# Fitting a minibinder to a helix-turn-helix regulator

This site on a helix-turn-helix transcriptional regulator mixes hydrophobic side chains with acidic and basic ones. A binder has to cover the greasy surface without stranding charges away from water or a partner.

Target sequence: MGIGSRLSELMRHRGTNANELAQKIGVAPTTIYSMIKRDSKKADIEVLIKIARELQVDAEYFCNGTPSASAPAAPSYEDMEELIARNGKNLSAEEKIKLIKLLSELE

Starting 70-residue minibinder: SSEFLKGFSPEDRKIAEAIRSLFLELPDIIEEEFEKPGGDKEFAERVYRNLPKIYARMIRLFEYIERKNQ

This is the structural model for those sequences.
């Protein structure tokens, strides 16, 4: 289940819709519709955080993550570094390493 | 140009922008690695299998940086 499917499910449970939610968080309704239709595609992290705050869940909810129960072992440091390096736009190597180290230290 | 980032230090803004970009593009990055000739399918599969943890960590770090800069 992707981010869009989780969002759609939460909206149903809260009794809200994309137009109402978009109005409350200050985005265009098409922003919400696009996230729902792209179940396994792109999501804007800032919009997700605004939605999570409005609907009173942790933003992690949308990622199918439970911190402990069903998650596989965390990816290796090398996996995160390689992924970020491939997607890094203007980040220096030092800045990419800093980001990967920060990601690996969070619990 | 995001309101989240207005008060961030230049270094923290750069990191936050990198997280935002990665979060947005991660599905495409995984798909490209599966599809392209010579792609690292084992790496892409590991990232895919760990997506919930990776997304959660990006969210937590983004929120940490936000709090640090408020």
């Amino acid at each position: 289940m992707g981010i869009g499917s989780r969002l759609s499910e939460l909206m149903r449970h809260r009794g809200t819709n994309a137009n109402e939610l978009a109005q409350k968080i200050g985005v265009a309704p098409t922003t919400i519709y696009s996230m729902i239709k792209r179940d396994s595609k792109k999501a804007d992290i800032e919009v997700l955080i605004k939605i999570a705050r409005e609907l009173q869940v942790d933003a992690e909810y949308f990622c199918n993550g439970t911190p402990s129960a069903s998650a596989p072992a965390a990816p290796s440091y090398e996996d995160m570094e390689e992924l970020i390096a491939r997607n890094g736009k203007n980040l220096s190597a030092e800045e990419k390493i800093k980001l990967i180290k920060l990601l690996s230290e969070l619990e | 140009s995001s309101e989240f980032l207005k008060g961030f230090s230049p270094e923290d803004r750069k990191i936050a922008e990198a997280i935002r970009s990665l979060f947005l593009e991660l599905p495409d990055i995984i798909e490209e690695e599966f599809e392209k000739p010579g792609g690292d399918k084992e790496f892409a599969e590991r990232v895919y299998r760990n997506l919930p943890k990776i997304y959660a960590r990006m969210i937590r770090l983004f929120e940490y940086i936000e709090r640090k800069n408020q």

All structures and binding changes here were computed, not measured. Each trial modified the incumbent, meaning the best design so far. Residues belong to the binder unless marked as the target's.

## Trial 1: R46Y, R57E

What R46Y and R57E did to predicted binding was leave it about the same. Tyr46 traded a salt bridge with target Asp79 for packing against target Ser104, while position 57 moved from target Leu103 to Leu106. These exchanges may have balanced out, and neither was kept.

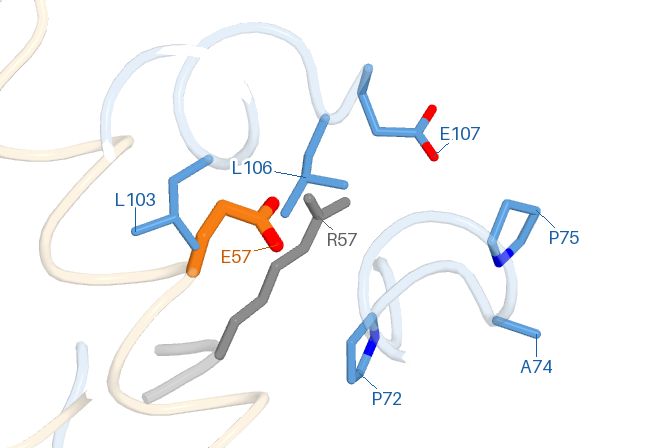
R57E near target Leu103 and Leu106, with the old side chain gray, the new one orange and target residues blue. Throughout, dashed lines are the polar contacts of just the one model drawn; the text follows the consensus of the predictions, so the two can differ.

## Trial 2: A18R, R60E

Relative to the incumbent, A18R and R60E greatly weakened the modelled association, leaving no reliable placement. Ala18 had rested against target Leu91, and Arg60 had paired with target Glu60. Crowding at the first site or repulsion at the second could explain this.

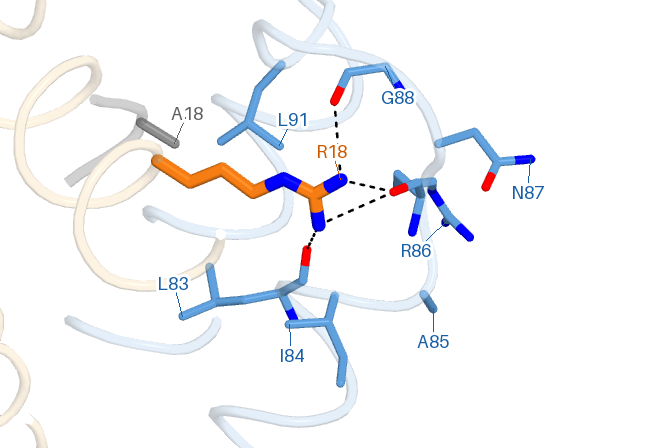
A18R near target Ile84, Asn87 and Leu91.

## Trial 3: F4L, A18S, R20K, L26F

With F4L, A18S, R20K and L26F in place, expected binding was about the same, so the incumbent stayed. Lys20 preserved the salt bridges to target Asp44 and Glu46, and Ser18 and Phe26 retained their predecessors' partners. Leu4 surrendered most of the phenylalanine's packing without an evident net cost.

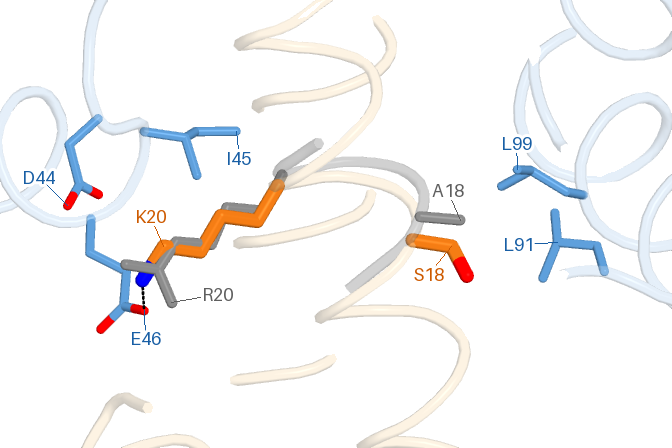
R20K and A18S with target Asp44, Glu46 and Leu91.

## Trial 4: I59E, L61F

In the screen, I59E and L61F were predicted to weaken binding severely, and no dependable complex emerged. Ile59 had lain against target Ile45 and Ala59, where burying a carboxylate would probably be costly. Phe61 may also have crowded the target leucines that Leu61 had touched.

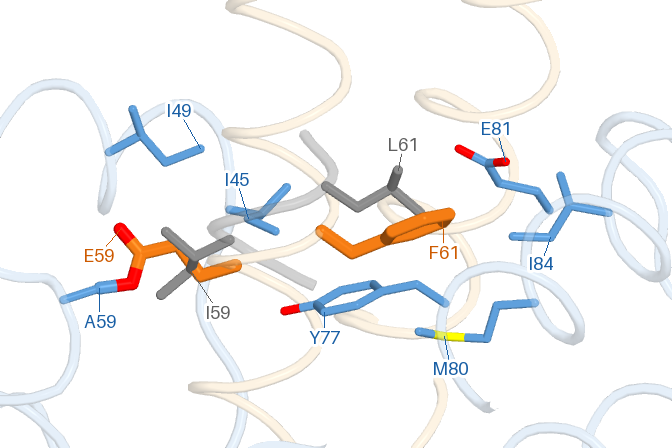
L61F and I59E with target Ile45, Ala59 and Met80.

## Trial 5: S2H, K14H, L24Q, F43N

The S2H, K14H, L24Q and F43N substitutions reduced predicted affinity. His2 lost a hydrogen bond to target Glu46, and His14 a salt bridge to target Glu95. Asn43 exchanged packing against target Glu82, Leu83 and Arg86 for contact with target Asp79, apparently too little compensation.

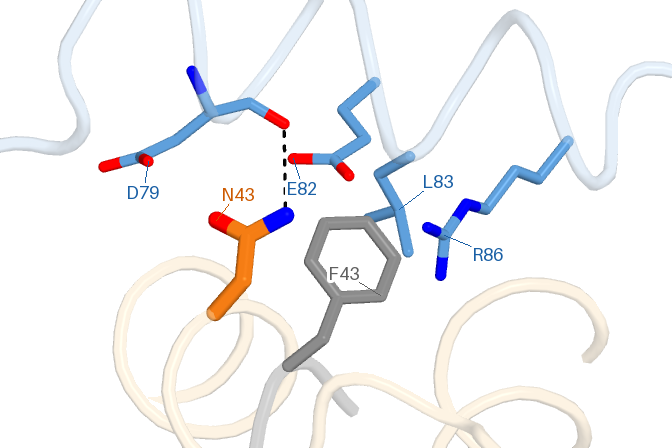
F43N with target Asp79, Glu82, Leu83 and Arg86.

## Trial 6: F43R, K53D

The computed effect of F43R and K53D was to leave binding roughly as it was. Unlike asparagine, Arg43 still lay along target Glu82 and Leu83, and it formed a salt bridge with target Asp79. Its long chain plausibly stood in for the ring. Neither substitution was kept.

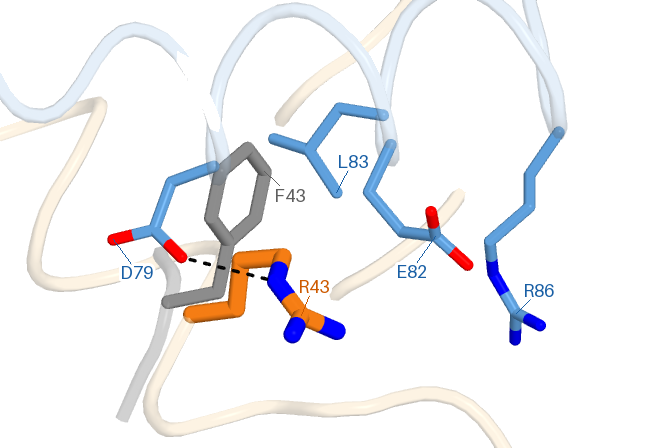
F43R with target Asp79, Glu82 and Leu83.

## Trial 7: L24I, E25R, P27V, E31D

Compared with the incumbent, L24I, E25R, P27V and E31D weakened the predicted association. Glu25 had paired with target Lys89, whereas Arg25 sat near the like charge of target Lys96. The other three loosened or lost contact with target Lys41 and Lys42, which probably added to the cost.

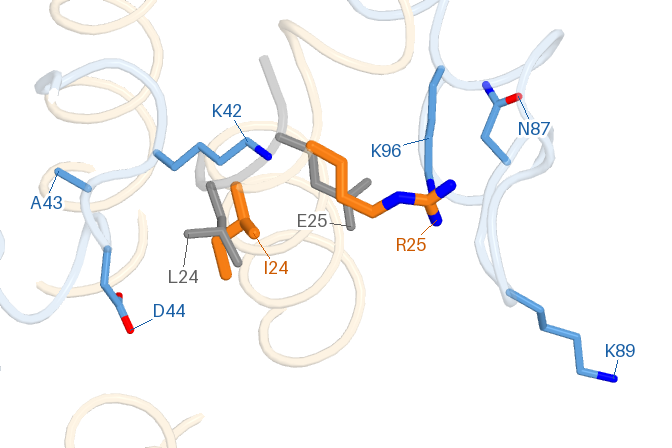
L24I and E25R with target Lys42, Lys89 and Lys96.

## Trial 8: P52D, A56S

With P52D and A56S in place, the binder was expected to bind better, and both were carried forward. In the second helix, Asp52 reached target Cys63 as well as Asn64, while Ser56 gave target Glu60 a hydrogen bond that alanine's methyl could not.

Distant contacts also differed in this new incumbent: Leu26 now met target Ile100, and Leu61 target Met80. The gain may therefore not have been purely local.

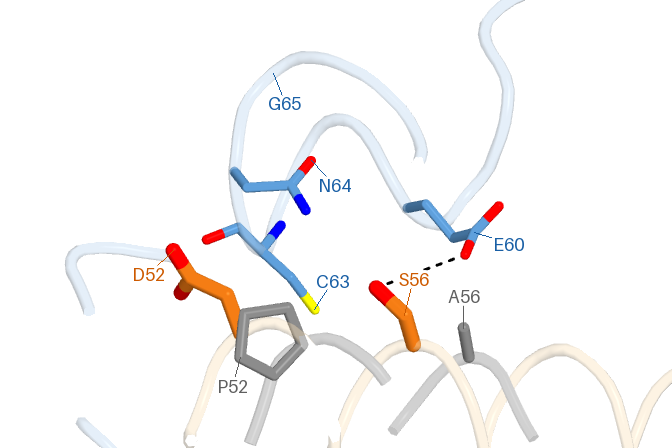
P52D and A56S with target Glu60, Cys63 and Asn64.

## Trial 9: P27E, I59R

P27E and I59R were predicted to weaken binding sharply, with no trustworthy docked arrangement. Pro27 had touched target Lys41 and Lys42, and Ile59 target Ile45, Ala59 and Glu60. Both charges had now fared badly at position 59, suggesting a hydrophobic requirement, though neither was tested alone.

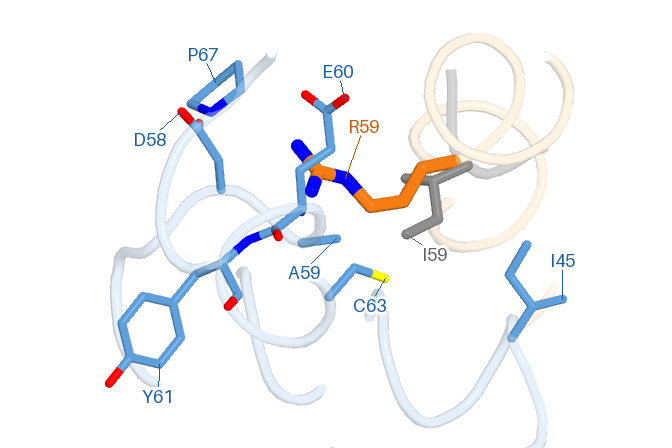
I59R laid onto the incumbent's pose, near target Ile45, Ala59 and Glu60.

## Trial 10: M58W, F62I

The M58W and F62I substitutions lowered computed affinity. Trp58 added packing against target Ile100 and a hydrogen bond to the backbone of target Leu103, but Ile62 no longer reached target Glu46. Contacts shifted elsewhere too, leaving the cause unclear.

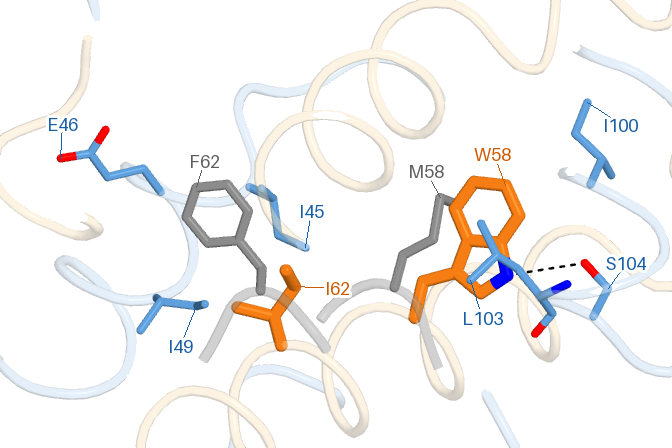
M58W and F62I with target Ile45, Ile49, Ile100 and Leu103.

## Trial 11: F4L, L26A, D28N, F62L

What F4L, L26A, D28N and F62L did to modelled binding was weaken it greatly, leaving the binder's position uncertain. Three hydrophobic side chains shrank, including Phe62 over target Ile45 and Ile49, and Asn28 lacked the charge that had paired with target Lys42. The losses may have compounded.

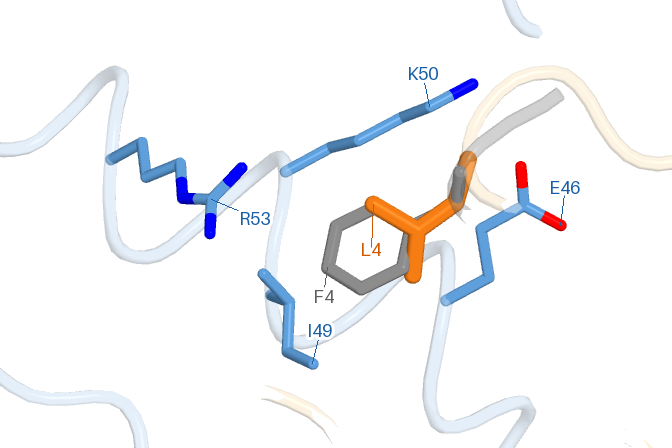
F4L near target Glu46, Ile49 and Lys50.

## Trial 12: S1F, I30V, R57Q, L61N

Relative to the incumbent, S1F, I30V, R57Q and L61N left the predicted association far weaker, without a credible structure. Arg57 had packed against target Pro72, Leu103 and Leu106, and Leu61 against target Met80. Shortening the former and making the latter polar were plausible causes.

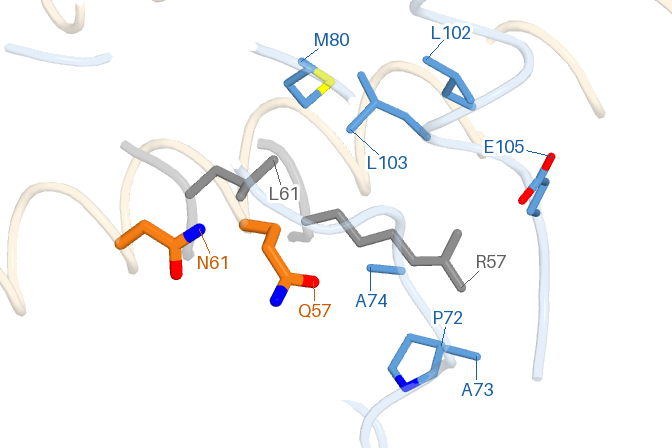
R57Q and L61N laid onto the incumbent's pose, near target Pro72, Met80 and Leu103.

## Trial 13: I19W, D28E

Carrying I19W and D28E, the binder was expected to bind worse. Glu28 kept the salt bridge to target Lys42, and Trp19 reached target Met80, Ile84 and Leu103. However, Asp12 and Ile15 lost target Tyr77, suggesting that the bulky indole displaced neighbouring contacts.

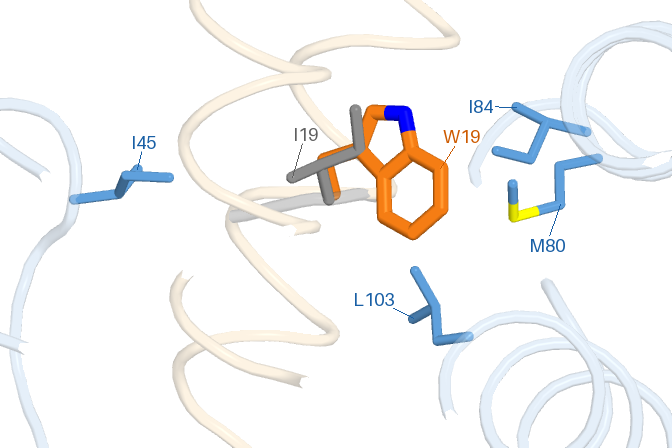
I19W with target Met80, Ile84 and Leu103.

## Trial 14: F4I, E11M, F23L, E25I

In the screen, F4I, E11M, F23L and E25I were predicted to weaken binding greatly. Phe23 had covered target Ala43, Ile45 and Leu48, of which Leu23 retained only the isoleucine. Ile25 lost the salt bridge to target Lys96. Any relief from removing Glu11 beside target Glu81 was apparently outweighed.

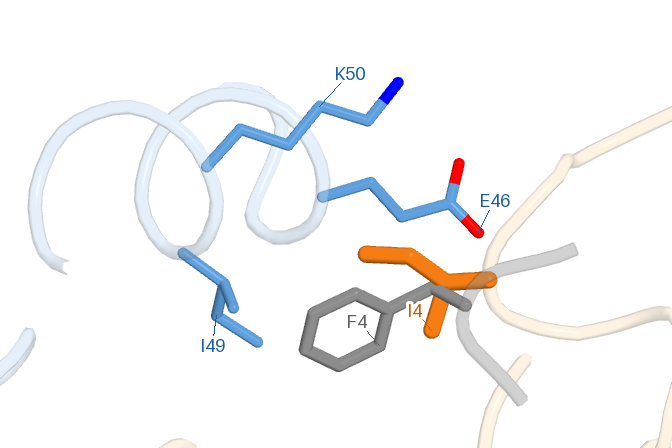
F4I with target Glu46, Ile49 and Lys50.

## Trial 15: I19L, L24I, P27L, I29R

The I19L, L24I, P27L and I29R substitutions sharply reduced predicted affinity, and the complex could not be placed reliably. Ile29 had nestled against target Lys96, Ile97 and Ile100, probably a poor setting for another positive charge. Replacing Pro27 may also have reshaped the first helix.

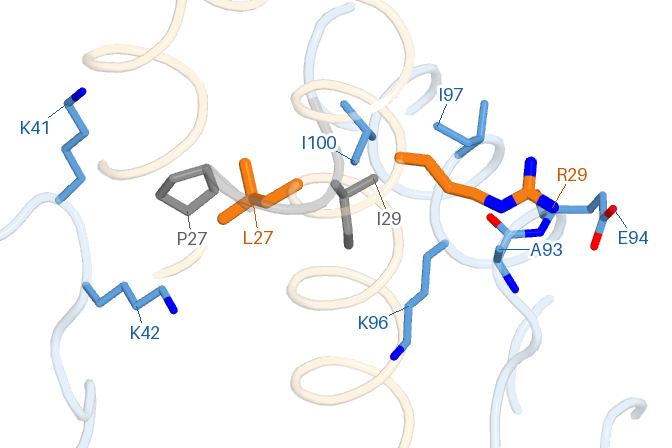
I29R and P27L laid onto the incumbent's pose, near target Lys41, Lys42, Lys96 and Ile100.

## Trial 16: L24W, E63Q

What L24W and E63Q did to predicted binding was strengthen it greatly, and both joined the incumbent. Leu24 had only grazed the target, whereas Trp24 spread across target Lys42, Ala43 and Asp44. Neutral Gln63 settled against target Ile49, which glutamate had scarcely reached. Broader coverage and less charge beside a hydrophobic patch could both have helped.

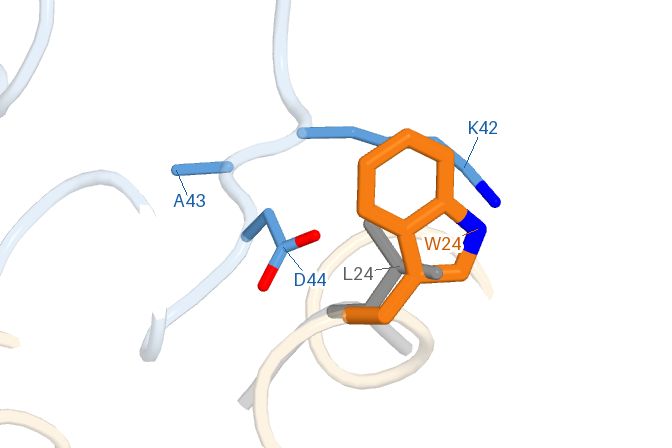
L24W with target Lys42, Ala43 and Asp44.

## Trial 17: F4M, Y55R

Against the incumbent, F4M and Y55R hardly altered the modelled association and were not adopted. Met4 reproduced phenylalanine's packing against target Glu46, Ile49 and Lys50. Arg55 added hydrogen bonds to the backbone of target Ser40 and Lys41, perhaps only repaying the cost of desolvating it.

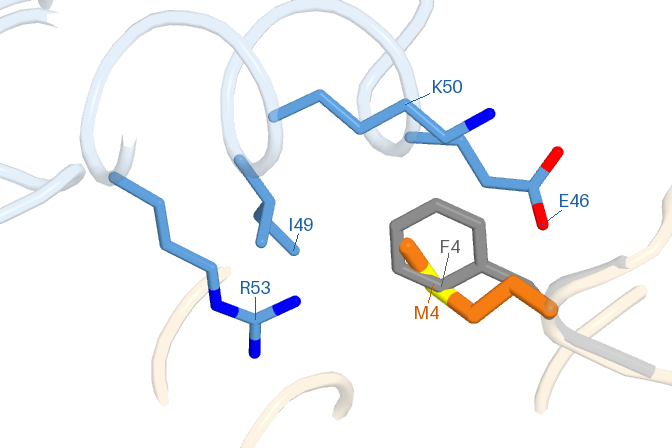
F4M with target Glu46, Ile49 and Lys50.

## Trial 18: F4M, Y55M, S56R, Y64W

With F4M, Y55M, S56R and Y64W in place, expected binding improved, and all four were carried forward. Arg56 replaced serine's hydrogen bond to target Glu60 with a salt bridge and hydrogen-bonded to the backbone of target Cys63, Asn64 and Gly65. Met55 traded target Ile3 for Lys41, and Trp64 stayed against target Tyr77. Guanidinium suits both carboxylates and loop carbonyls, but its contribution was never isolated.

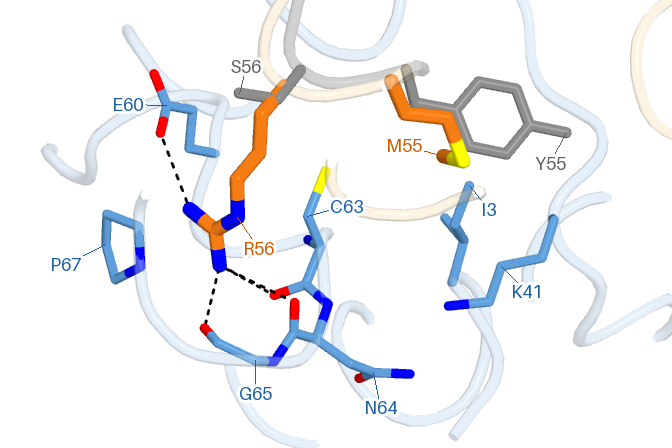
S56R and Y55M with target Lys41, Glu60, Cys63, Asn64 and Gly65.

## Trial 19: A18G, E25R, L26Q, F62K

A18G, E25R, L26Q and F62K were predicted to weaken binding severely, with no convincing bound arrangement. Arg25 reversed the charge facing target Lys96, while the others replaced hydrophobic groups that had met target Ile84, Ile100, Ile45 and Ile49. Any of these could have contributed.

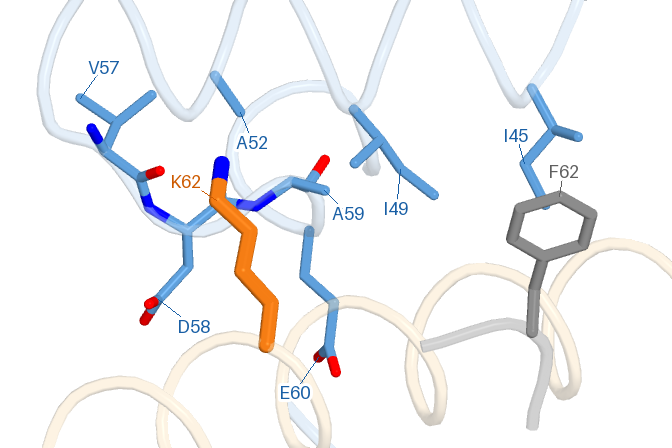
F62K laid onto the incumbent's pose, near target Ile45 and Ile49.

## The resulting design and what this target wants

The best design came from trial 18 and was predicted to bind far better than the start. It carried F4M, L24W, P52D, Y55M, A56R (by way of serine), E63Q and Y64W.

Final sequence: SSEMLKGFSPEDRKIAEAIRSLFWELPDIIEEEFEKPGGDKEFAERVYRNLDKIMRRMIRLFQWIERKNQ

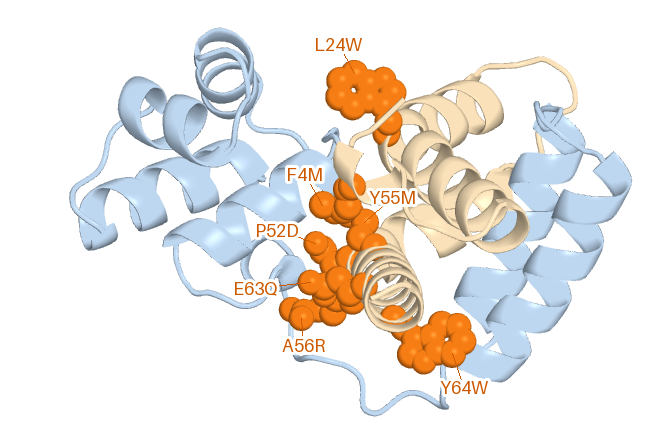
The final complex, with the target pale blue, the binder pale orange and side chains that differ from the start as orange spheres.

Because substitutions always came in groups, preferences at single positions are inferences. The predictions favored hydrophobic Phe23, Ile59 and Phe62 around target Ile45, with Leu26 and Ile29 against target Ile100. Beside these, they favored a broad aromatic at position 24 and a neutral side chain at 63.

Around that packing, the preferred designs matched charges: Arg20 with target Asp44 and Glu46, Arg56 and Arg60 with target Glu60, and Glu25, Asp28 and Asp52 with target lysines. Positions 4 and 55 appeared more permissive.

The predictions disfavored sets that put charge at 29, 59 or 62, reversed it at 25 or 60, shrank Phe23 or Phe62, or added much bulk at 18 or 19. Extra contacts alone did not ensure better modelled binding, particularly when existing ones were lost in exchange.